The target is a DUF3830 family protein from Oscillospiraceae.

Target sequence: MRKIKIEFPKARITVYATVLEDKFPELADEFWEKIKEPMECEAHNTLSTGDYVQCRPIPPYHVPKYVGDQSNPLGGSDVPALCDCVNGDIAWSGWYFALTYGPCTEPLPNMGPIMAKVDPEYLDEFHRGGMDCWNHTYLYHELATVIFSRGEEA

Starting minibinder: HSAEEEKRRLIDLVMTSLEKLRRKLYREEGYDAWVLHRAIKRFIVDFYDAIRKSDDPEEVFEELFEEFAEEVGLEDPEEVMEEAMEEIFGR

The two are predicted to dock like this:
């Protein structure tokens, strides 16, 4: 099964997530192609409503021409509410990853379907990585980044 | 390195200790995950703000830990605090 390597450079954390291949294989193939080379992203954490971060590519990608309904690209029933997501859930919006790294109370939809899950042995480090992004953003007022690439797993 | 870098290293140590405690309380003792989440974020904001104004981070930690322990409902707050302080400040 395909693995996503996720790095939090400032925290010096590296974790791996497993792609969910069965529901939306074409959408999975889309982001898999985009991380053929490492995708460096800006971290845009929510301030207070939960442990959630949108990881926007640097430089920004052009928004995809069309993948379903642009206001809800994959039909709302397959996009969970943020408050129903758990630590390790990785959503793909069609052009960026959004990470749930702990509890979230926000009832609004996630930015896309859950396309990967952080492997269980990395969940504590993944949470710490997301919190480090939050600390840099809101305590230190400095840019935090997250890097997505193809993992090398047996 | 700079005084700010030392404070950020201290923040990392505090976070590591509090996250270890969070995992134990949530997984082993059934504490509410959201209560722990809010309490840790409040603690770290208040701690970082306070250590910028104080030369005694151990005293700051002890004072704020009392509020943290009450907020989450710790049964043995003194023992938990002592263990965390040994991890963070050393002996």
């Amino acid at each position: 099964m395909r693995k996503i390597k996720i790095e939090f450079p400032k925290a010096r954390i590296t974790v791996y997530a497993t792609v969910l291949e069965d529901k939306f294989p074409e959408l999975a193939d889309e982001f898999w192609e985009k991380i053929k080379e490492p995708m460096e992203c800006e971290a845009h954490n929510t301030l207070s409503t939960g442990d959630y971060v949108q990881c926007r590519p640097i430089p920004p990608y052009h928004v995809p021409k069309y993948v379903g309904d642009q206001s809800n690209p994959l039909g709302g029933s397959d996009v969970p509410a943020l408050c129903d997501c758990v630590n390790g859930d990785i959503a793909w919006s069609g052009w960026y990853f959004a990470l749930t790294y702990g509890p979230c109370t926000e009832p609004l939809p996630n930015m896309g379907p859950i396309m990967a899950k952080v492997d269980p042995e990395y969940l504590d480090e993944f949470h710490r990585g997301g919190m480090d992004c939050w600390n840099h953003t809101y305590l230190y007022h400095e840019l935090a980044t997250v890097i997505f690439s193809r993992g090398e797993e047996a | 390195h700079s005084a700010e870098e030392e404070k950020r290293r201290l923040i990392d140590l505090v976070m590591t200790s509090l996250e270890k405690l969070r995992r134990k309380l949530y997984r082993e003792e059934g504490y509410d995950a959201w209560v722990l989440h809010r309490a840790i974020k409040r603690f770290i904001v208040d701690f970082y703000d306070a250590i910028r104004k104080s030369d005694d981070p151990e005293e700051v930690f002890e004072e704020l830990f009392e509020e943290f322990a009450e907020e989450v409902g710790l049964e043995d707050p003194e023992e938990v605090m002592e263990e965390a302080m040994e991890e963070i400040f050393g002996r």

All structures here are computer models, and every effect on binding is predicted from them rather than measured.

Upon mutating Thr16 to Val in the binder's first helix and Trp34 to Lys in its second, the complex is predicted to form about as readily as before. Position 16 only grazes the target's Arg128 either way. Lys34 keeps the tryptophan's contact with the target's Thr105 and trades Thr49 for a salt bridge to Glu106. The starting design remains the incumbent.

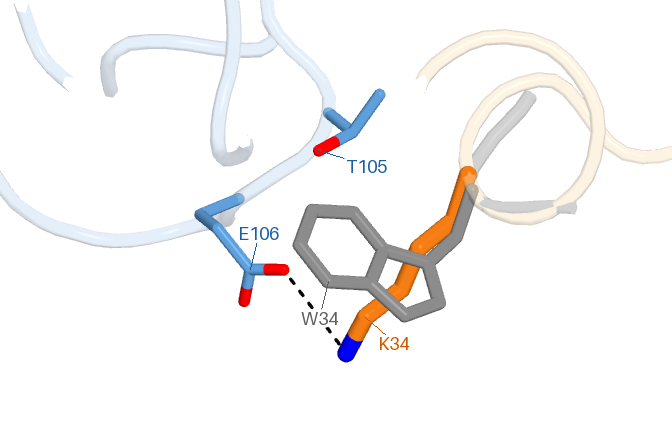
Trp34 to Lys beside the target's Thr105 and Glu106, with the old side chain gray, the new one orange and target residues blue. Each close-up shows one of several predicted models, with close polar atoms joined by dashes; some don't hold up in repeat predictions, and the text doesn't count them.

In the Lys41 to Met variant, predicted recognition of the target is poorer. From the second helix, Lys41 pairs with the target's Asp51 and lies against Met131 and Trp134. Methionine offers similar length without charge, so the missing amine may matter, but the variant has no reliable pose to examine. Lys41 stays.

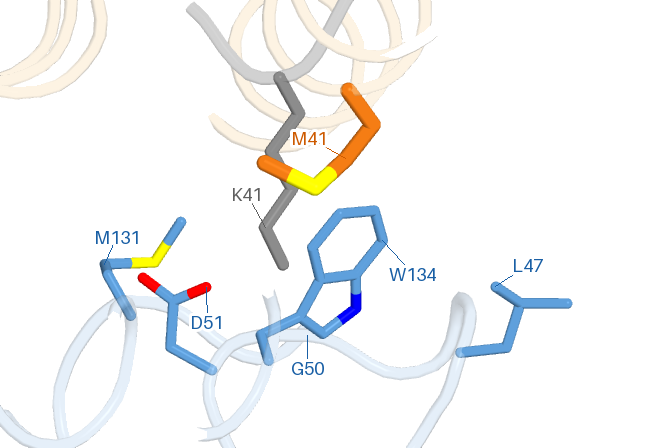
Lys41 to Met, with the target's Asp51, Met131 and Trp134.

According to the prediction, Arg8 to Phe with Trp34 to Asn makes the binder far worse at holding the target. Arg8, early in the first helix, rests on the target's Tyr140 and forms a salt bridge with Glu142, which phenylalanine cannot do. Asparagine offers much less surface than tryptophan to the target's Thr49 and Thr105. Either loss could matter, and the pose is too uncertain to say which. Both are dropped.

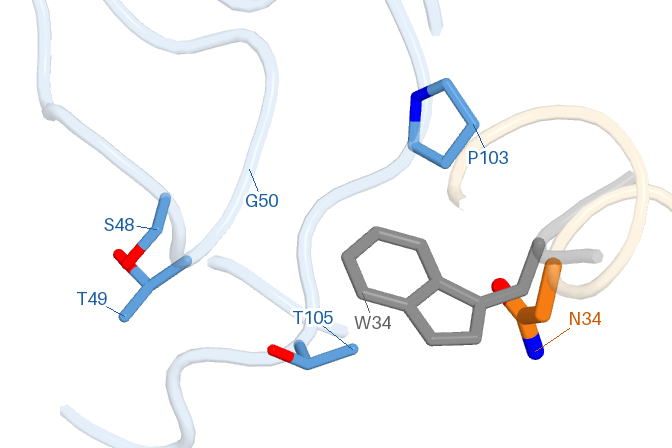
Trp34 to Asn, overlaid on the earlier pose near the target's Thr49 and Thr105.

Should the binder carry Ile11 to Phe, its predicted affinity falls sharply. This first-helix isoleucine only brushes the target's Asn135 and Tyr140. An aromatic ring may be too bulky there, though no dependable pose emerges to confirm it. Ile11 stays.

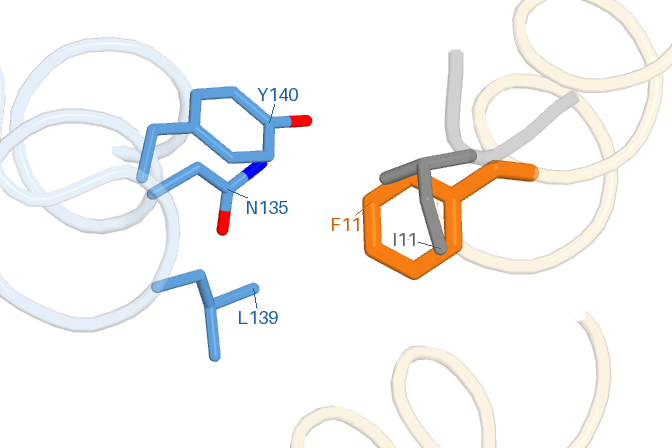
Ile11 to Phe, with the target's Asn135, Leu139 and Tyr140.

With Glu19 to Val and Arg23 to Gln, both in the first helix, the modelled complex forms about as readily as the incumbent's. Valine still touches the target's His127 but cannot hydrogen bond to it, and glutamine gives up the salt bridge to Asp124. Those polar contacts seem dispensable, or are offset as the binder's Ile44 settles against the target's Trp134. Neither mutation is kept.

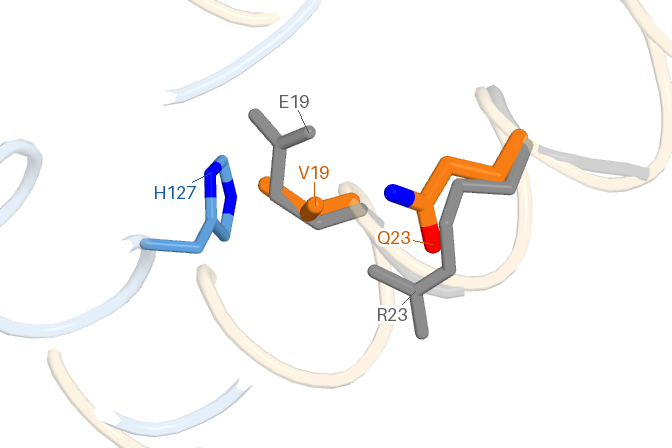
Glu19 to Val and Arg23 to Gln, with the target's His127.

In the design combining Tyr26 to His and Trp34 to Lys, computed recognition improves. Position 26, in the first helix, has no steady target contact before or after, and Lys34 simply lies on the target's Thr105. The binder's Lys41 shifts from the target's Met131 toward Ser48, while the hydrogen bond to His127 and the salt bridge to Asp124 disappear. These contacts do not explain the gain. This becomes the incumbent.

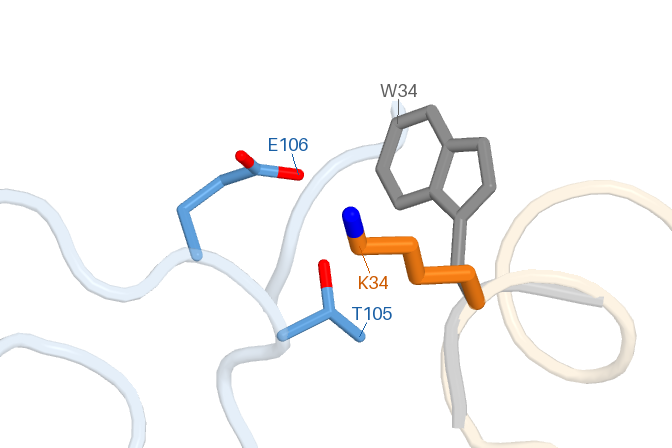
Trp34 to Lys, with the target's Thr105 and Glu106.

The prediction has Arg38 to Tyr with Lys41 to Met, both in the second helix, holding the target far less well. Tyr38, like the arginine, makes only glancing contact. Met41 keeps the target's Trp134 but loses Ser48, and the binder's Ile44 and Val45 come off the target's Leu139. Methionine has now fared poorly twice, although here the lysine has no salt bridge to lose and Tyr38 may share the blame. Both are discarded.

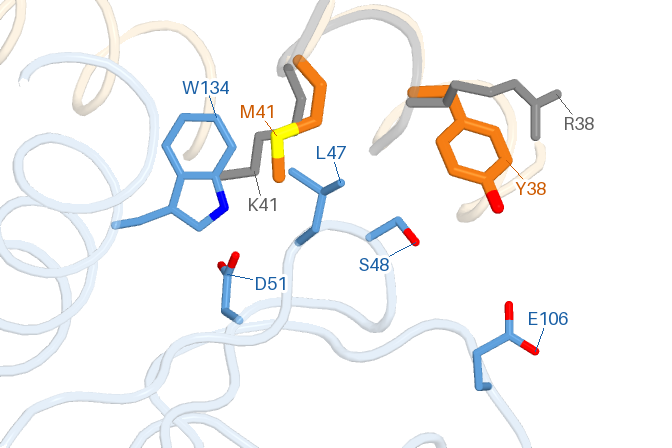
Arg38 to Tyr and Lys41 to Met, with the target's Ser48, Glu106 and Trp134.

If the binder carries Arg8 to Leu and Glu19 to Ile, its expected affinity drops steeply. No trustworthy pose results. Isoleucine removes a negative charge near the target's Asp51, and the similar valine was tolerated earlier, so suspicion falls on Leu8, which cannot pair with the target's Glu142. The incumbent stands.

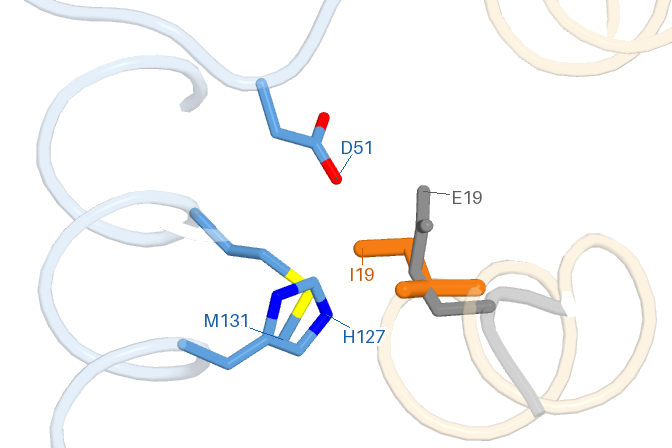
Glu19 to Ile, overlaid on the earlier pose near the target's Asp51, His127 and Met131.

Upon mutating Glu19 to Ser and His37 to Phe, the complex is predicted to form more readily. Serine removes the like charge near the target's Asp51 and restores a hydrogen bond to His127. On the second helix, His37 lay against the target's Ser48, Gly50 and Thr105; phenylalanine covers Gly50, Asp51, Pro103 and Thr105, loop surface that plausibly suits a nonpolar ring. Either could supply the gain, and both are carried forward.

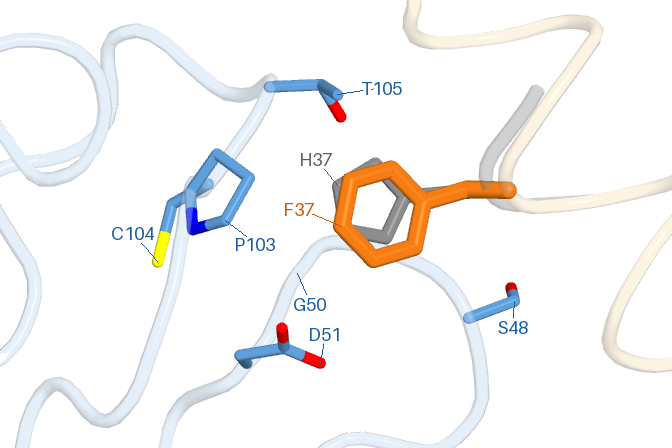
His37 to Phe, with the target's Gly50, Asp51, Pro103 and Thr105.

In the variant with Asp12 to Leu and Leu13 to Asp, predicted recognition is better than the incumbent's. The mutations move a negative charge one step along the first helix. Asp12 sat near the target's Asp132, a likely repulsion, whereas Leu12 nestles against Arg128, Met131 and Asp132. Leu13 had no steady partner, but Asp13 forms a salt bridge with the target's Arg128, which also gains a hydrogen bond from the binder's Thr16. The pair joins the incumbent.

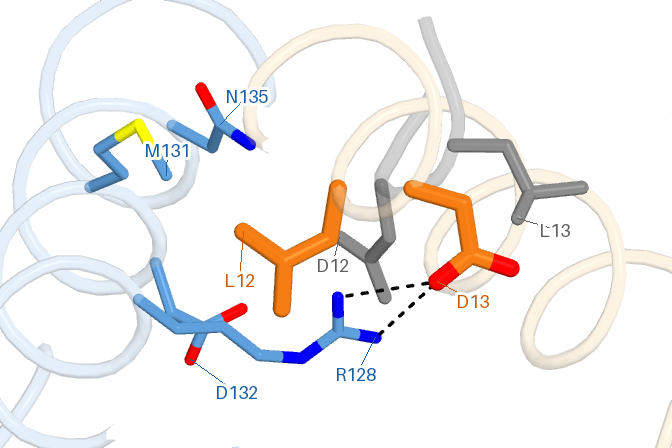
Asp12 to Leu and Leu13 to Asp, with the target's Arg128, Met131 and Asp132.

According to the model, Met15 to Gln makes the binder better at holding the target. This first-helix methionine lay against the target's Met131 and Asn135. Glutamine keeps the Met131 contact and hydrogen bonds to Asn135, while the binder's Ile11 closes onto the target's Tyr140. A side chain of similar size with a polar tip seems to match this half-polar patch better. Gln15 is kept.

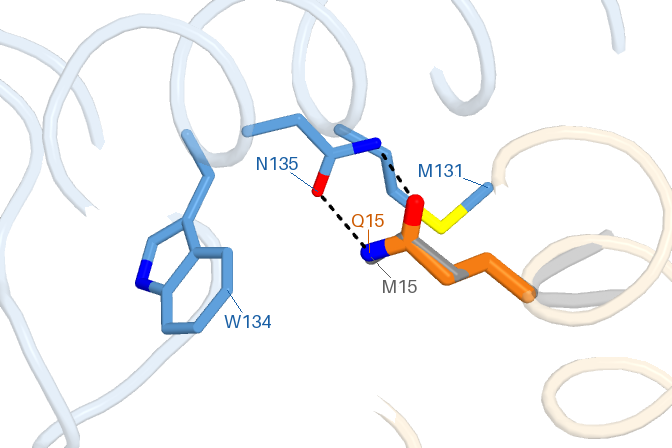
Met15 to Gln, with the target's Met131, Trp134 and Asn135.

Should the binder carry Asp13 to Ile and Ser19 to Glu, its computed affinity falls. Ile13 loses the salt bridge to the target's Arg128, and Glu19 exchanges the His127 hydrogen bond for a like charge near Asp51. New second-helix contacts with the target's Glu106 and Leu139 apparently do not compensate. Asp13 and Ser19 stay.

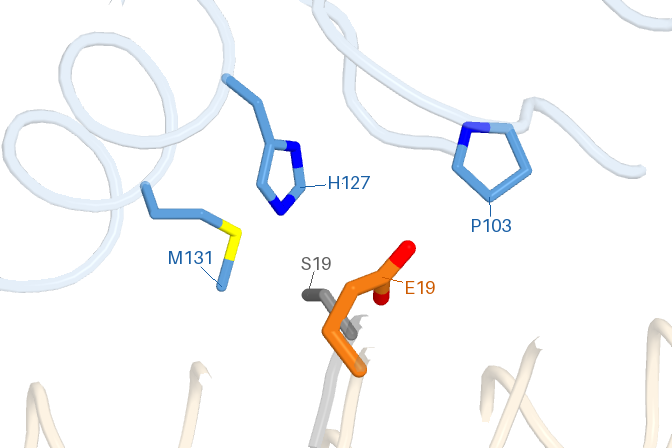
Ser19 to Glu, with the target's Pro103, His127 and Met131.

With Arg9 to Glu in the first helix and Glu87 to Asp in the fourth, the complex is expected to form about as readily. Position 9 goes from a like charge near the target's Arg12 to a salt bridge with Arg128, and position 87 has no steady contact either way. The better charge match may add little because the binder's Asp13 already engages that arginine. The incumbent is unchanged.

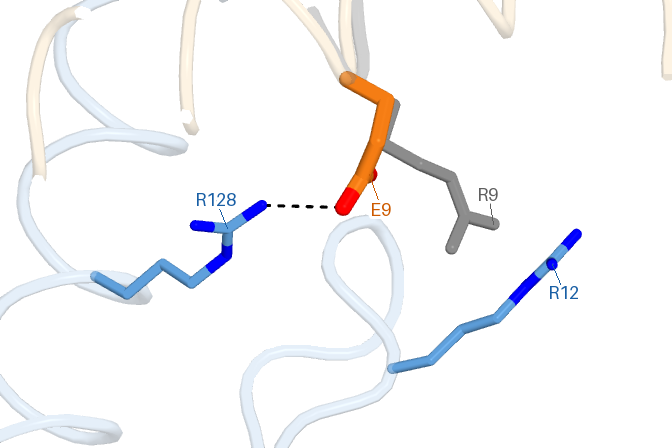
Arg9 to Glu, with the target's Arg12 and Arg128.

In the design with Leu12 to Glu and Gln15 to Tyr, modelled recognition is far poorer. Glu12 gives up the leucine's packing and returns a negative charge to the vicinity of the target's Asp132. Tyr15 reaches the target's Met131 and Trp134 but loses the hydrogen bond to Asn135. The binder's Asp13 also parts from the target's Arg128, suggesting that the whole patch is disturbed. Neither mutation is retained.

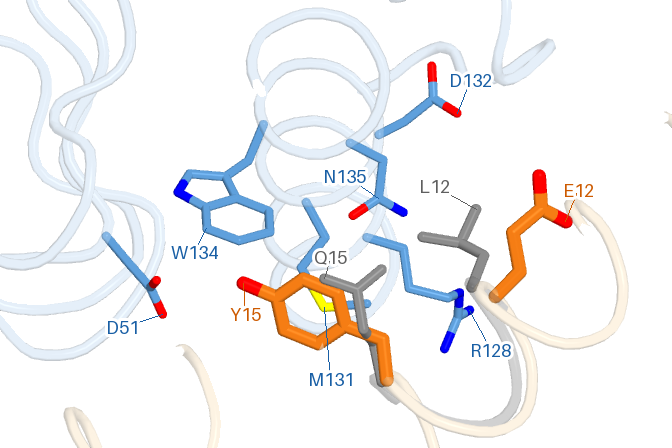
Leu12 to Glu and Gln15 to Tyr, with the target's Met131, Asp132, Trp134 and Asn135.

By the prediction, Arg8 to Gln with Leu12 to Arg leaves the binder far worse at holding the target. Glutamine lacks the charge to pair with the target's Glu142. An arginine at position 12 might suit the target's Asp132, but would also sit near its Arg128. Without a credible pose these remain guesses, and both mutations are dropped.

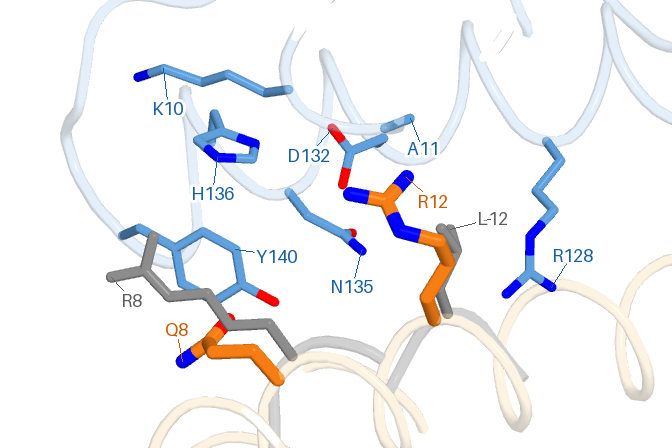
Arg8 to Gln and Leu12 to Arg, overlaid on the earlier pose near the target's Arg128, Asp132 and Tyr140.

If the binder carries Ile11 to Val, its predicted affinity holds about steady. The shorter side chain only skims the target's Tyr140, while the binder's Val45 gains contact with the target's Leu139. This position seems to tolerate trimming much better than enlargement. Ile11 stays.

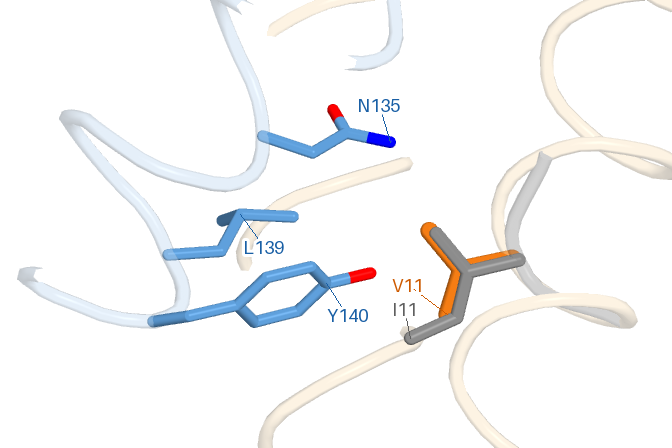
Ile11 to Val, with the target's Asn135, Leu139 and Tyr140.

The best design overall is the incumbent established by Met15 to Gln, which also carries Leu12, Asp13, Ser19, His26, Lys34 and Phe37. It is predicted to bind far better than the start, with a confidently modelled interface.

Final sequence: HSAEEEKRRLILDVQTSLSKLRRKLHREEGYDAKVLFRAIKRFIVDFYDAIRKSDDPEEVFEELFEEFAEEVGLEDPEEVMEEAMEEIFGR

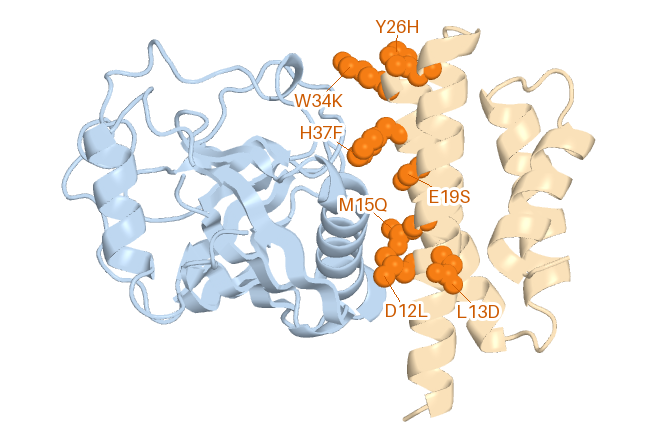
The final complex, with the target pale blue, the binder pale orange and side chains that differ from the start as orange spheres.

Against this target, the predictions favor a first helix that matches the mixed chemistry running from the target's His127 to Glu142. The binder's Arg8 spans Tyr140 and Glu142, and every design replacing it fares far worse, though always with a second mutation. Position 11 suits a modest aliphatic side chain. Around the target's Arg128, Met131 and Asp132, the models prefer leucine at binder position 12 with an acid at 13. Gln15, the only gain isolated by a single mutation, hydrogen bonds to the target's Asn135, and the small, neutral Ser19 does so to His127.

On the second helix, the favored design sets Lys34 by the target's Thr105 and Glu106, Phe37 over the loop around Gly50, Lys41 against Trp134, and Tyr48 on Leu139 and Tyr140. The predictions argue against a bulky ring at position 11 and methionine at 41 and, less directly, against charge at 12, tyrosine at 15 and acids facing the target's Asp51 or Asp132. An added salt bridge does not by itself guarantee better predicted binding.